The surface this antibody Fv covers combines a helical face, carrying both hydrophobic and acidic side chains, with neighboring strands and the target's C-terminal tail. The target is a bacterial DUF493 domain-containing protein. Every structure and every effect on binding described here is a computational prediction, not an experimental measurement.

Here is the target: MPEKKARFKETLDECHEWPCPYVFKFIVPSENLQLIKDFFPENESRNKKNTKTGKYTSVTAEVHAYSSKEVMDIYEKVSIVPGIMSL

And here is the starting antibody: VH: QVQLVQSGAEVKKPGSSVKVSCKASGGKIKKGAISWVRQAPGQGLEWMGWIIAKKGKTNYAQKFQGRVIITADESSNTAYMELNSLKSEDTAVYYCAKNMISPGWQNGELRLYGIVIWGQGTMVTVSS VL: DIVLTQTPLSLPVSLGDQASISCRSSQSLVDDNGSDTLHWYLQKPGQSPKLLIYKAKNRASGVPDRFSGSGSGTDFTLKISRVEAEDLGVYFCSQNLDTETSTFGAGTKLELK

Folding the sequences together gives this model.
Amino acid sequence: MPEKKARFKETLDECHEWPCPYVFKFIVPSENLQLIKDFFPENESRNKKNTKTGKYTSVTAEVHAYSSKEVMDIYEKVSIVPGIMSL
Amino acid sequence: QVQLVQSGAEVKKPGSSVKVSCKASGGKIKKGAISWVRQAPGQGLEWMGWIIAKKGKTNYAQKFQGRVIITADESSNTAYMELNSLKSEDTAVYYCAKNMISPGWQNGELRLYGIVIWGQGTMVTVSS
Amino acid sequence: DIVLTQTPLSLPVSLGDQASISCRSSQSLVDDNGSDTLHWYLQKPGQSPKLLIYKAKNRASGVPDRFSGSGSGTDFTLKISRVEAEDLGVYFCSQNLDTETSTFGAGTKLELK
């Protein structure tokens, strides 16, 4: 899967003029929501309606990103949160 | 910081065409998407279409299909909107505007953010 | 086409008032990723529109915290906690649920009584 991540990073560079705002979106088990907030304290997540049964929370975070590498690093960091889905 | 500077006002006769230019500075036209939006006097905003210059992909609102052509020229860092077969109801201010696009993490599908940068507008008056 | 209905079309206020503007969509604006693809713009007299709120709730850079967006799915609200003179103008909601089309509401004119 390194090729898929490399293509994604290349697409980030094709679509963005760095530095610029980049918006992350995640779906995370509600019990793990605090773990996300540790990555984005200044951008206070916009916790929104739970999906189906309240087991999941949608999180949106905006970052002033300086490169595609920075964006990729954030996706990697958050991937350790149990049950997270990066959108 | 990206700026969009549009060509000057135009007065046109019914049945003719107009081509409005939109030059980017402080950024590249090929980054993101350029939308065209118009506003008739005293009226609201009406989306006409967009171009993703990097891919050459365009999409037009149904109302304008067959009359509008949106193009981009990377070498001049300029987008264009051409509206054909002009009628008096086409009298409006025409805006170019930059959307941000980004791939989705799961499927790579391009997603549009809202419009973050607007040009100053170009008044097009259609009268006989 | 997705229709956005704004209410009210005209909102007379005094400075310092709270203002609330509604945008209702003919269908859900939640995309495949769970984002509400609804945005708010302000157009001051004689100026181009300016982005205020994107994805229903996120303030754009430089937008004062007296502006807030809320709602999800089909019903959205923009609130101004204390109207200032620079807030006067026409407010538009817009949607881009799919990346192929976009629509705008008819606008809400915020004006002095």

Numbering runs sequentially along each chain. Antibody residues are labelled heavy-chain or light-chain, and all others are the target's. Each variant is compared with the template, the best design so far.

We begin with heavy-chain S102G and G104V in CDR-H3, where the serine grazes Leu12, Cys15, His16 and Tyr22, and the glycine brushes Phe8. The calculation strongly disfavors the pair and finds no reliable binding pose. Moving a glycine may alter the loop's shape.

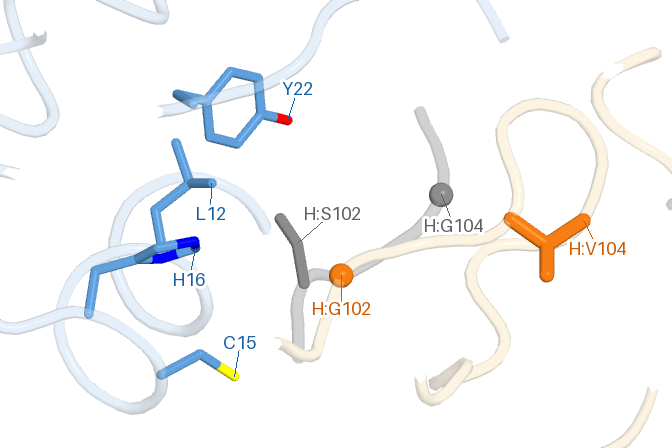
Heavy-chain S102G and G104V appear with old side chains in gray, new ones in orange, and target Leu12, Cys15, His16 and Tyr22 in blue. Here and below, any dashes link polar atoms that lie close in one sampled model; the discussion ignores those that don't recur across predictions.

Next come heavy-chain K28S and L110I. The lysine lightly touches Glu17, the leucine Thr11 and Cys15. This variant ranks far lower and cannot be placed with confidence, which such faint contacts do not explain.

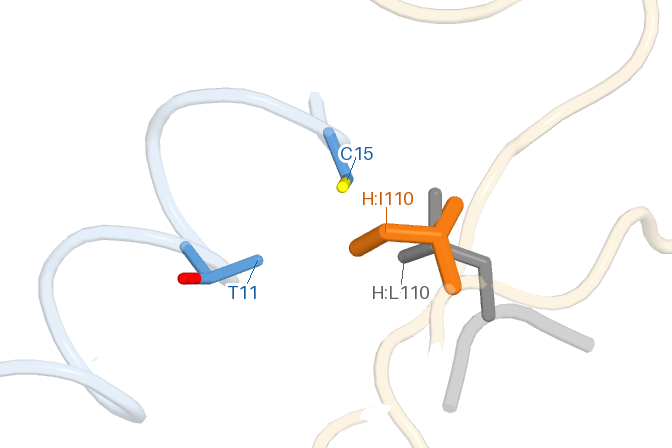
Heavy-chain L110I is shown with Thr11 and Cys15.

Heavy-chain I101V trims a CDR-H3 side chain resting on Cys15. The swap is computed to be favorable and enters the template. Valine still meets Cys15, while at Lys25, packing by light-chain Ser35 replaces a backbone hydrogen bond from light-chain Gly34. The smaller branched residue may let the loop settle more comfortably.

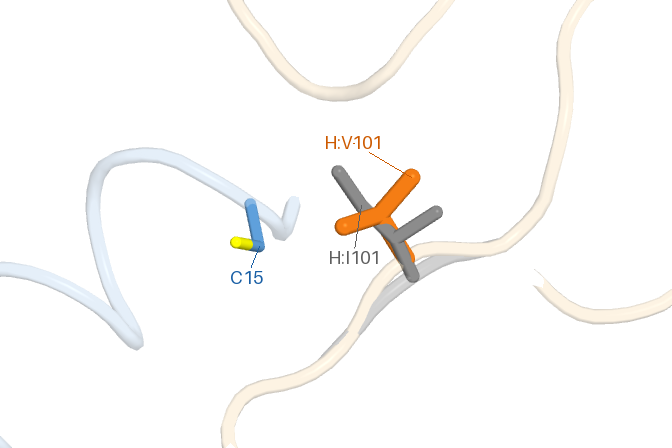
Heavy-chain I101V sits beside Cys15.

Now take light-chain Y54W and K57R. The framework tyrosine lies against Val23 and hydrogen-bonds to Glu62, while the CDR-L2 lysine sits near the likewise positive Lys48. The ranking hardly moves, so the template stays. Tryptophan keeps Val23 but loses the Glu62 bond, arginine meets Asn47, and contacts elsewhere with Glu14 and Lys25 lapse. Gains and losses may cancel.

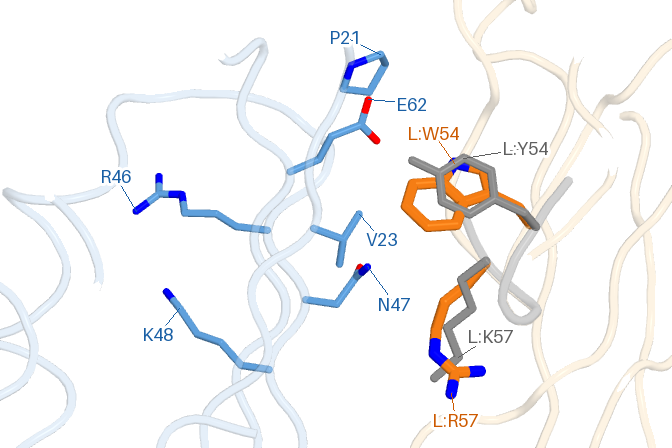
Light-chain Y54W and K57R appear with Val23, Asn47, Lys48 and Glu62.

Heavy-chain W105L shrinks a CDR-H3 residue nestled among Phe8, Met72, Tyr75 and Ser86, while light-chain D36Y replaces a CDR-L1 aspartate salt-bridged to Lys48. Together they are predicted to be severely damaging, and no dependable pose emerges. Lost aromatic packing, lost charge pairing or both could be responsible.

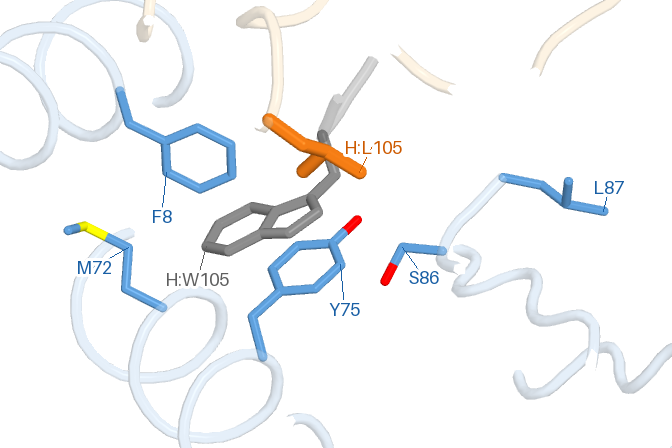
Heavy-chain W105L lies among Phe8, Met72, Tyr75, Ser86 and Leu87.

What about heavy-chain P103N, where the CDR-H3 proline lies against Phe8, Thr11 and Leu12? This single swap is predicted to destabilize the complex greatly. The pose becomes uncertain, plausibly because a polar amide suits this largely hydrophobic helix face poorly.

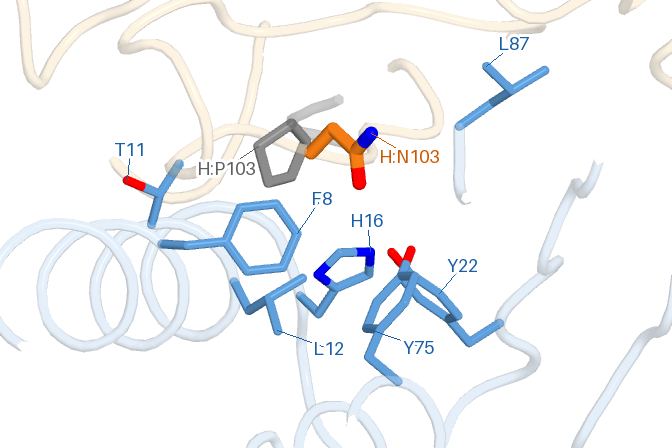
Heavy-chain P103N is drawn with Phe8, Thr11, Leu12 and Tyr22.

Heavy-chain K31R and W105R introduce two arginines. The CDR-H1 lysine hydrogen-bonds to the backbone of Asp13 and His16 and leans on Glu14 and Glu17; the tryptophan occupies the patch around Phe8 and Met72. The variant ranks much lower, without a credible pose. Burying charge in that patch is a likely cost, though either swap could contribute.

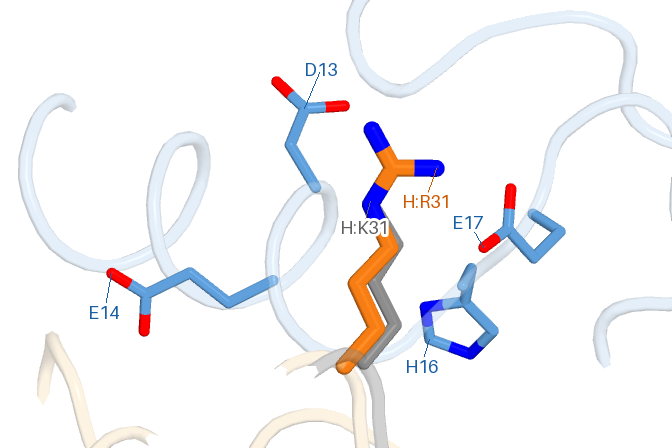
Heavy-chain K31R appears beside Asp13, Glu14, His16 and Glu17.

Heavy-chain K31N changes the same lysine, alongside light-chain N58A, whose CDR-L2 asparagine hydrogen-bonds to Arg46. The combination is computed to be highly unfavorable, and its placement is unresolved. Asparagine may be too short to reach the target backbone, and alanine has no side-chain bond to offer.

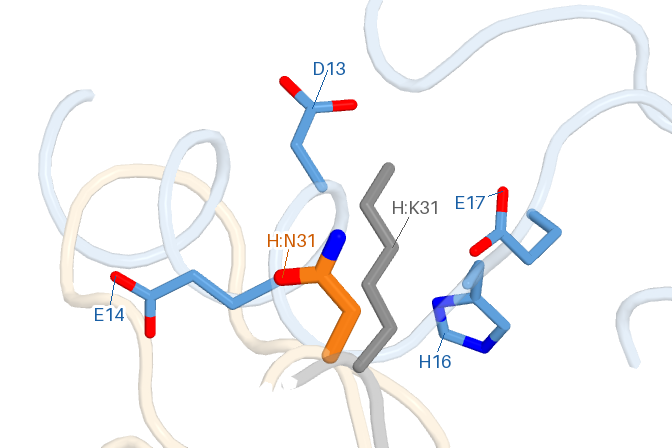
Heavy-chain K31N is shown with Asp13, Glu14, His16 and Glu17.

With heavy-chain G32S and Q106P, we change a CDR-H1 glycine bonded backbone to backbone with Glu14 and a CDR-H3 glutamine bonded to the backbone of Ser86. The calculation heavily disfavors them and yields no trustworthy pose. Both swaps restrict backbone geometry, perhaps distorting the loops.

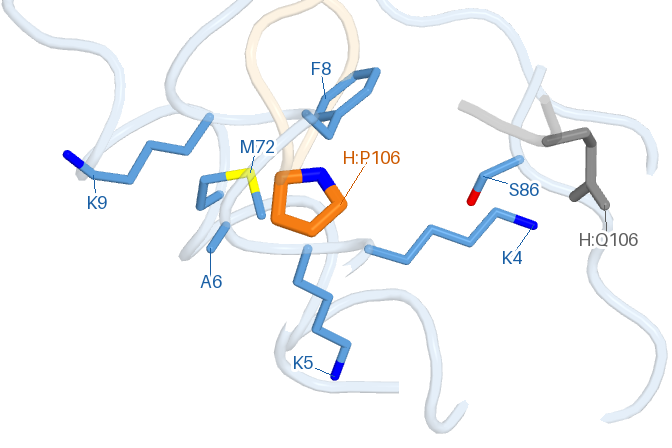
Heavy-chain Q106P is drawn with Lys4, Phe8, Met72 and Ser86.

Heavy-chain P103L returns to the proline on Phe8, Thr11 and Leu12, and light-chain K57S to the lysine near Lys48. The pair is predicted to stabilize the complex, and both swaps join the template. Leucine keeps the packing and adds a backbone hydrogen bond to Tyr22, while its neighbors engage His16 and Tyr22, although heavy-chain Gly32 releases Glu14. The new serine has no lasting contact. A hydrophobic residue with a freer backbone may help, as may relief of charge repulsion; we cannot separate them.

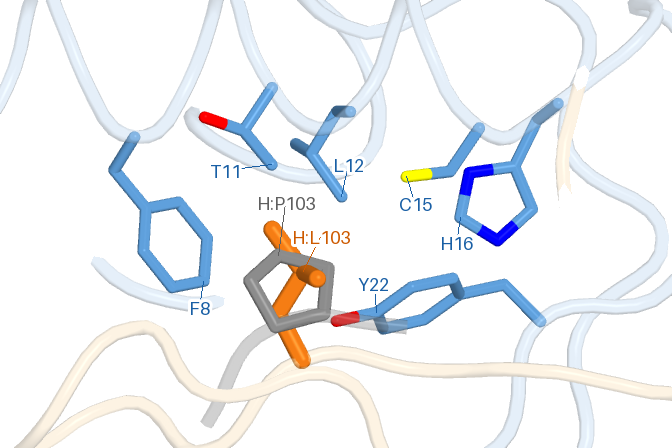
Heavy-chain P103L appears with Phe8, Thr11, Leu12 and Tyr22.

Consider heavy-chain G32H with light-chain N33D. The glycine now only skims Glu14 and Cys15; the CDR-L1 asparagine rests on Leu87 and bonds through its backbone to Lys25. The swaps are predicted to be tolerated, with no real gain, and are not kept. Histidine packs against and hydrogen-bonds to Glu17, while aspartate retains Leu87 but loses the Lys25 bond, possibly an even trade.

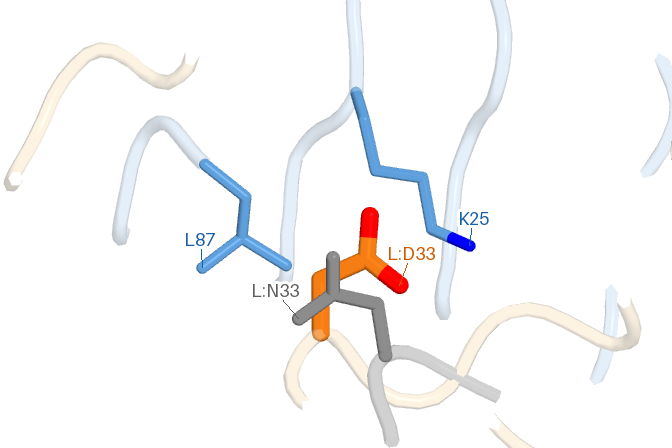
Light-chain N33D is shown with Lys25 and Leu87.

Heavy-chain Q106P reappears, now with light-chain S35T. The glutamine bonds to the Ser86 backbone, the CDR-L1 serine to Lys25. This variant ranks lower. Threonine preserves its bond, whereas proline gives up Ser86 and touches Lys4. Both variants containing this proline fall behind, suggesting that the glutamine matters, though neither isolates it.

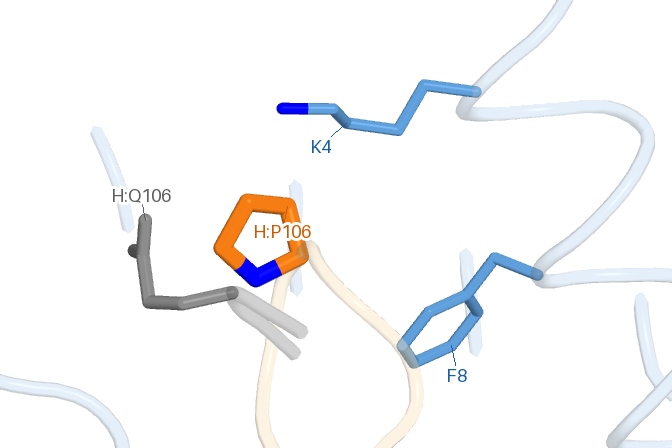
Heavy-chain Q106P sits near Lys4 and Phe8.

Heavy-chain L103K and light-chain Y54K replace the leucine on Phe8, Thr11 and Leu12 and the tyrosine on Val23 and Glu62. The result is computed to be very unfavorable. The pose shifts, and although the light-chain lysine forms a salt bridge with Glu62, these positions lose Phe8, Leu12 and Val23. New charge pairs apparently cannot repay the lost hydrophobic packing.

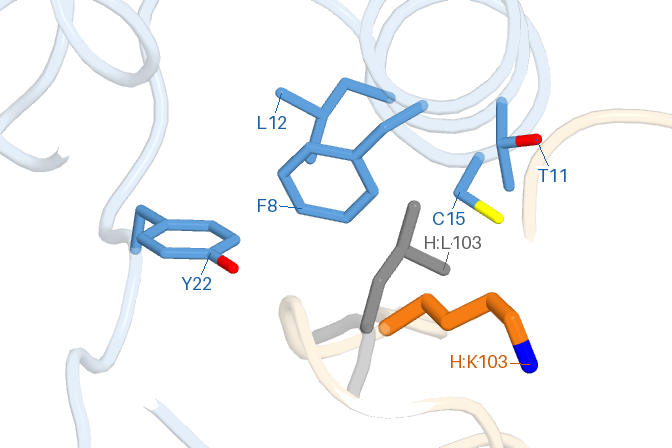
Heavy-chain L103K is drawn with Phe8, Thr11, Leu12 and Tyr22.

Light-chain N58R lengthens a residue that now just reaches Thr60. The calculation disfavors it. Arginine lies against Thr60 and bonds to its backbone, but light-chain Tyr54 leaves Val23. Extra contacts may thus come at the expense of more useful packing.

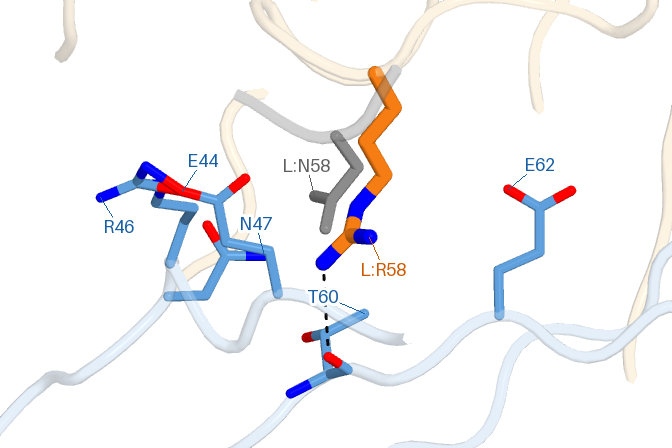
Light-chain N58R appears with Arg46, Asn47, Thr60 and Glu62.

Now heavy-chain L110I is paired with light-chain N33D. The CDR-H3 leucine rests on Cys15, and the asparagine contacts Lys25 and Leu87. This combination is predicted to be advantageous and becomes the template. Isoleucine covers both Thr11 and Cys15, aspartate keeps both earlier contacts, and heavy-chain Gly32 regains its Glu14 bond. Broader packing and a negative charge near Lys25 may each contribute. Both swaps appeared earlier in variants that brought no gain, so context seems to matter.

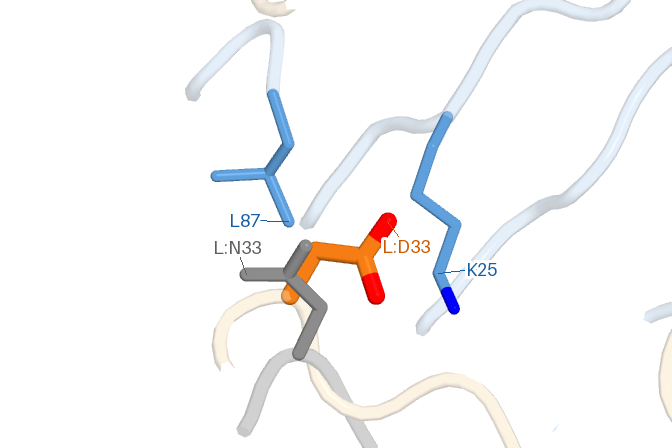
Light-chain N33D lies beside Lys25 and Leu87.

Heavy-chain K30R and M100Q alter a CDR-H1 lysine grazing Glu14 and a CDR-H3 methionine grazing Val23 and Glu62. They are predicted to destabilize the complex. Both new residues remain marginal, and despite new polar contacts elsewhere, light-chain Asp33 loses its Lys25 bond and light-chain Tyr54 its Val23 packing. The cost may be indirect.

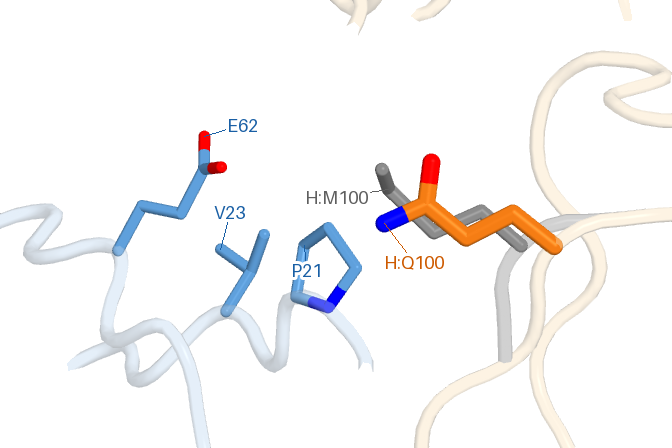
Heavy-chain M100Q is shown with Pro21, Val23 and Glu62.

Heavy-chain Y113R replaces a CDR-H3 tyrosine brushing Val23, and light-chain D33Q the aspartate at Lys25 and Leu87. This pair ranks far below the template. Arginine finds no steady partner, glutamine bonds to the Leu87 backbone instead of Lys25, and CDR-H3 loses contacts with His16 and Tyr22. The tyrosine may support that loop, though the lost negative charge could also matter.

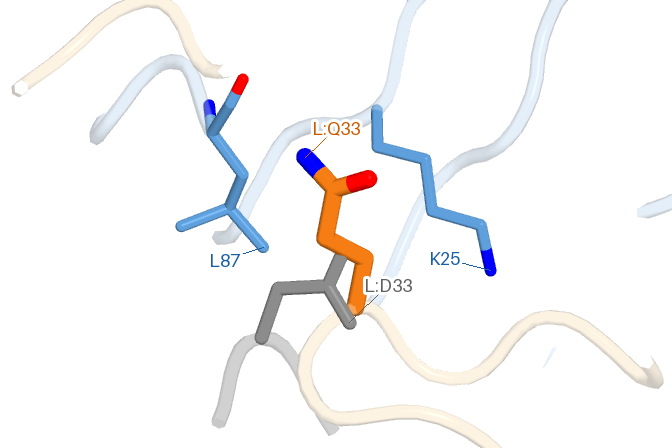
Light-chain D33Q appears with Lys25 and Leu87.

Heavy-chain K54V and G114Y change a CDR-H2 lysine lying on Glu14 and a CDR-H3 glycine without a lasting target contact. The computed effect is about neutral, and the template stands. Valine only skims Glu14 and Cys15, while tyrosine hydrogen-bonds to Glu62. That gain may be offset as heavy-chain Val101 leaves Cys15 and light-chain Asp33 releases Lys25.

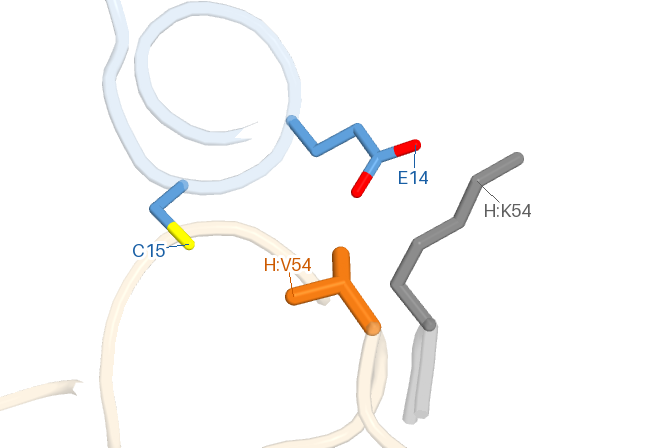
Heavy-chain K54V is drawn with Glu14 and Cys15.

The best design therefore carries heavy-chain I101V, P103L and L110I with light-chain N33D and K57S. It ranks far above the start, and its interface is predicted with moderate confidence.

Here is its sequence: VH: QVQLVQSGAEVKKPGSSVKVSCKASGGKIKKGAISWVRQAPGQGLEWMGWIIAKKGKTNYAQKFQGRVIITADESSNTAYMELNSLKSEDTAVYYCAKNMVSLGWQNGEIRLYGIVIWGQGTMVTVSS VL: DIVLTQTPLSLPVSLGDQASISCRSSQSLVDDDGSDTLHWYLQKPGQSPKLLIYKASNRASGVPDRFSGSGSGTDFTLKISRVEAEDLGVYFCSQNLDTETSTFGAGTKLELK

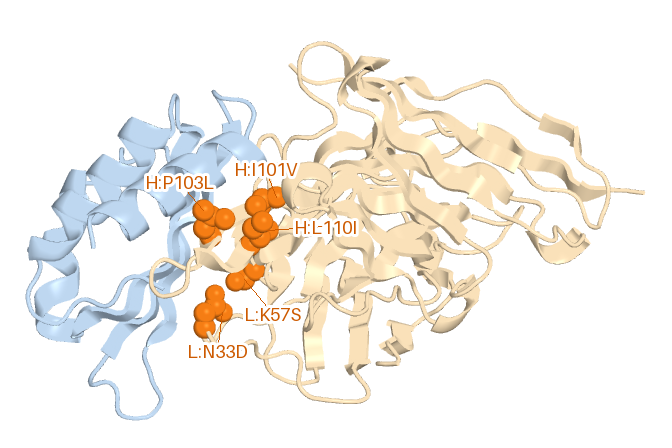
The whole final complex shows the target in pale blue, the antibody in pale orange, and side chains changed from the start as orange spheres.

So what does this target want? The predictions favor a hydrophobic CDR-H3 against its helices: heavy-chain Val101 and Ile110 at Cys15, heavy-chain Leu103 on Phe8, Thr11 and Leu12, and the large aromatic heavy-chain Trp105 among Phe8, Met72 and Tyr75. Around that core, they favor keeping heavy-chain Lys31 and Gln106 for hydrogen bonds to the target backbone. Along the strands, they favor aromatic light-chain Tyr54 on Val23 and Glu62, light-chain Asp33 by Lys25, and small, neutral light-chain Ser57, which bonds to Asn47 in the final model.

Many of these preferences rest on paired swaps. With that caution, the predictions argue against polar or charged residues in the hydrophobic core, against rearranging the glycine and serine at the CDR-H3 tip, and against peripheral contacts gained at the cost of packing on Val23.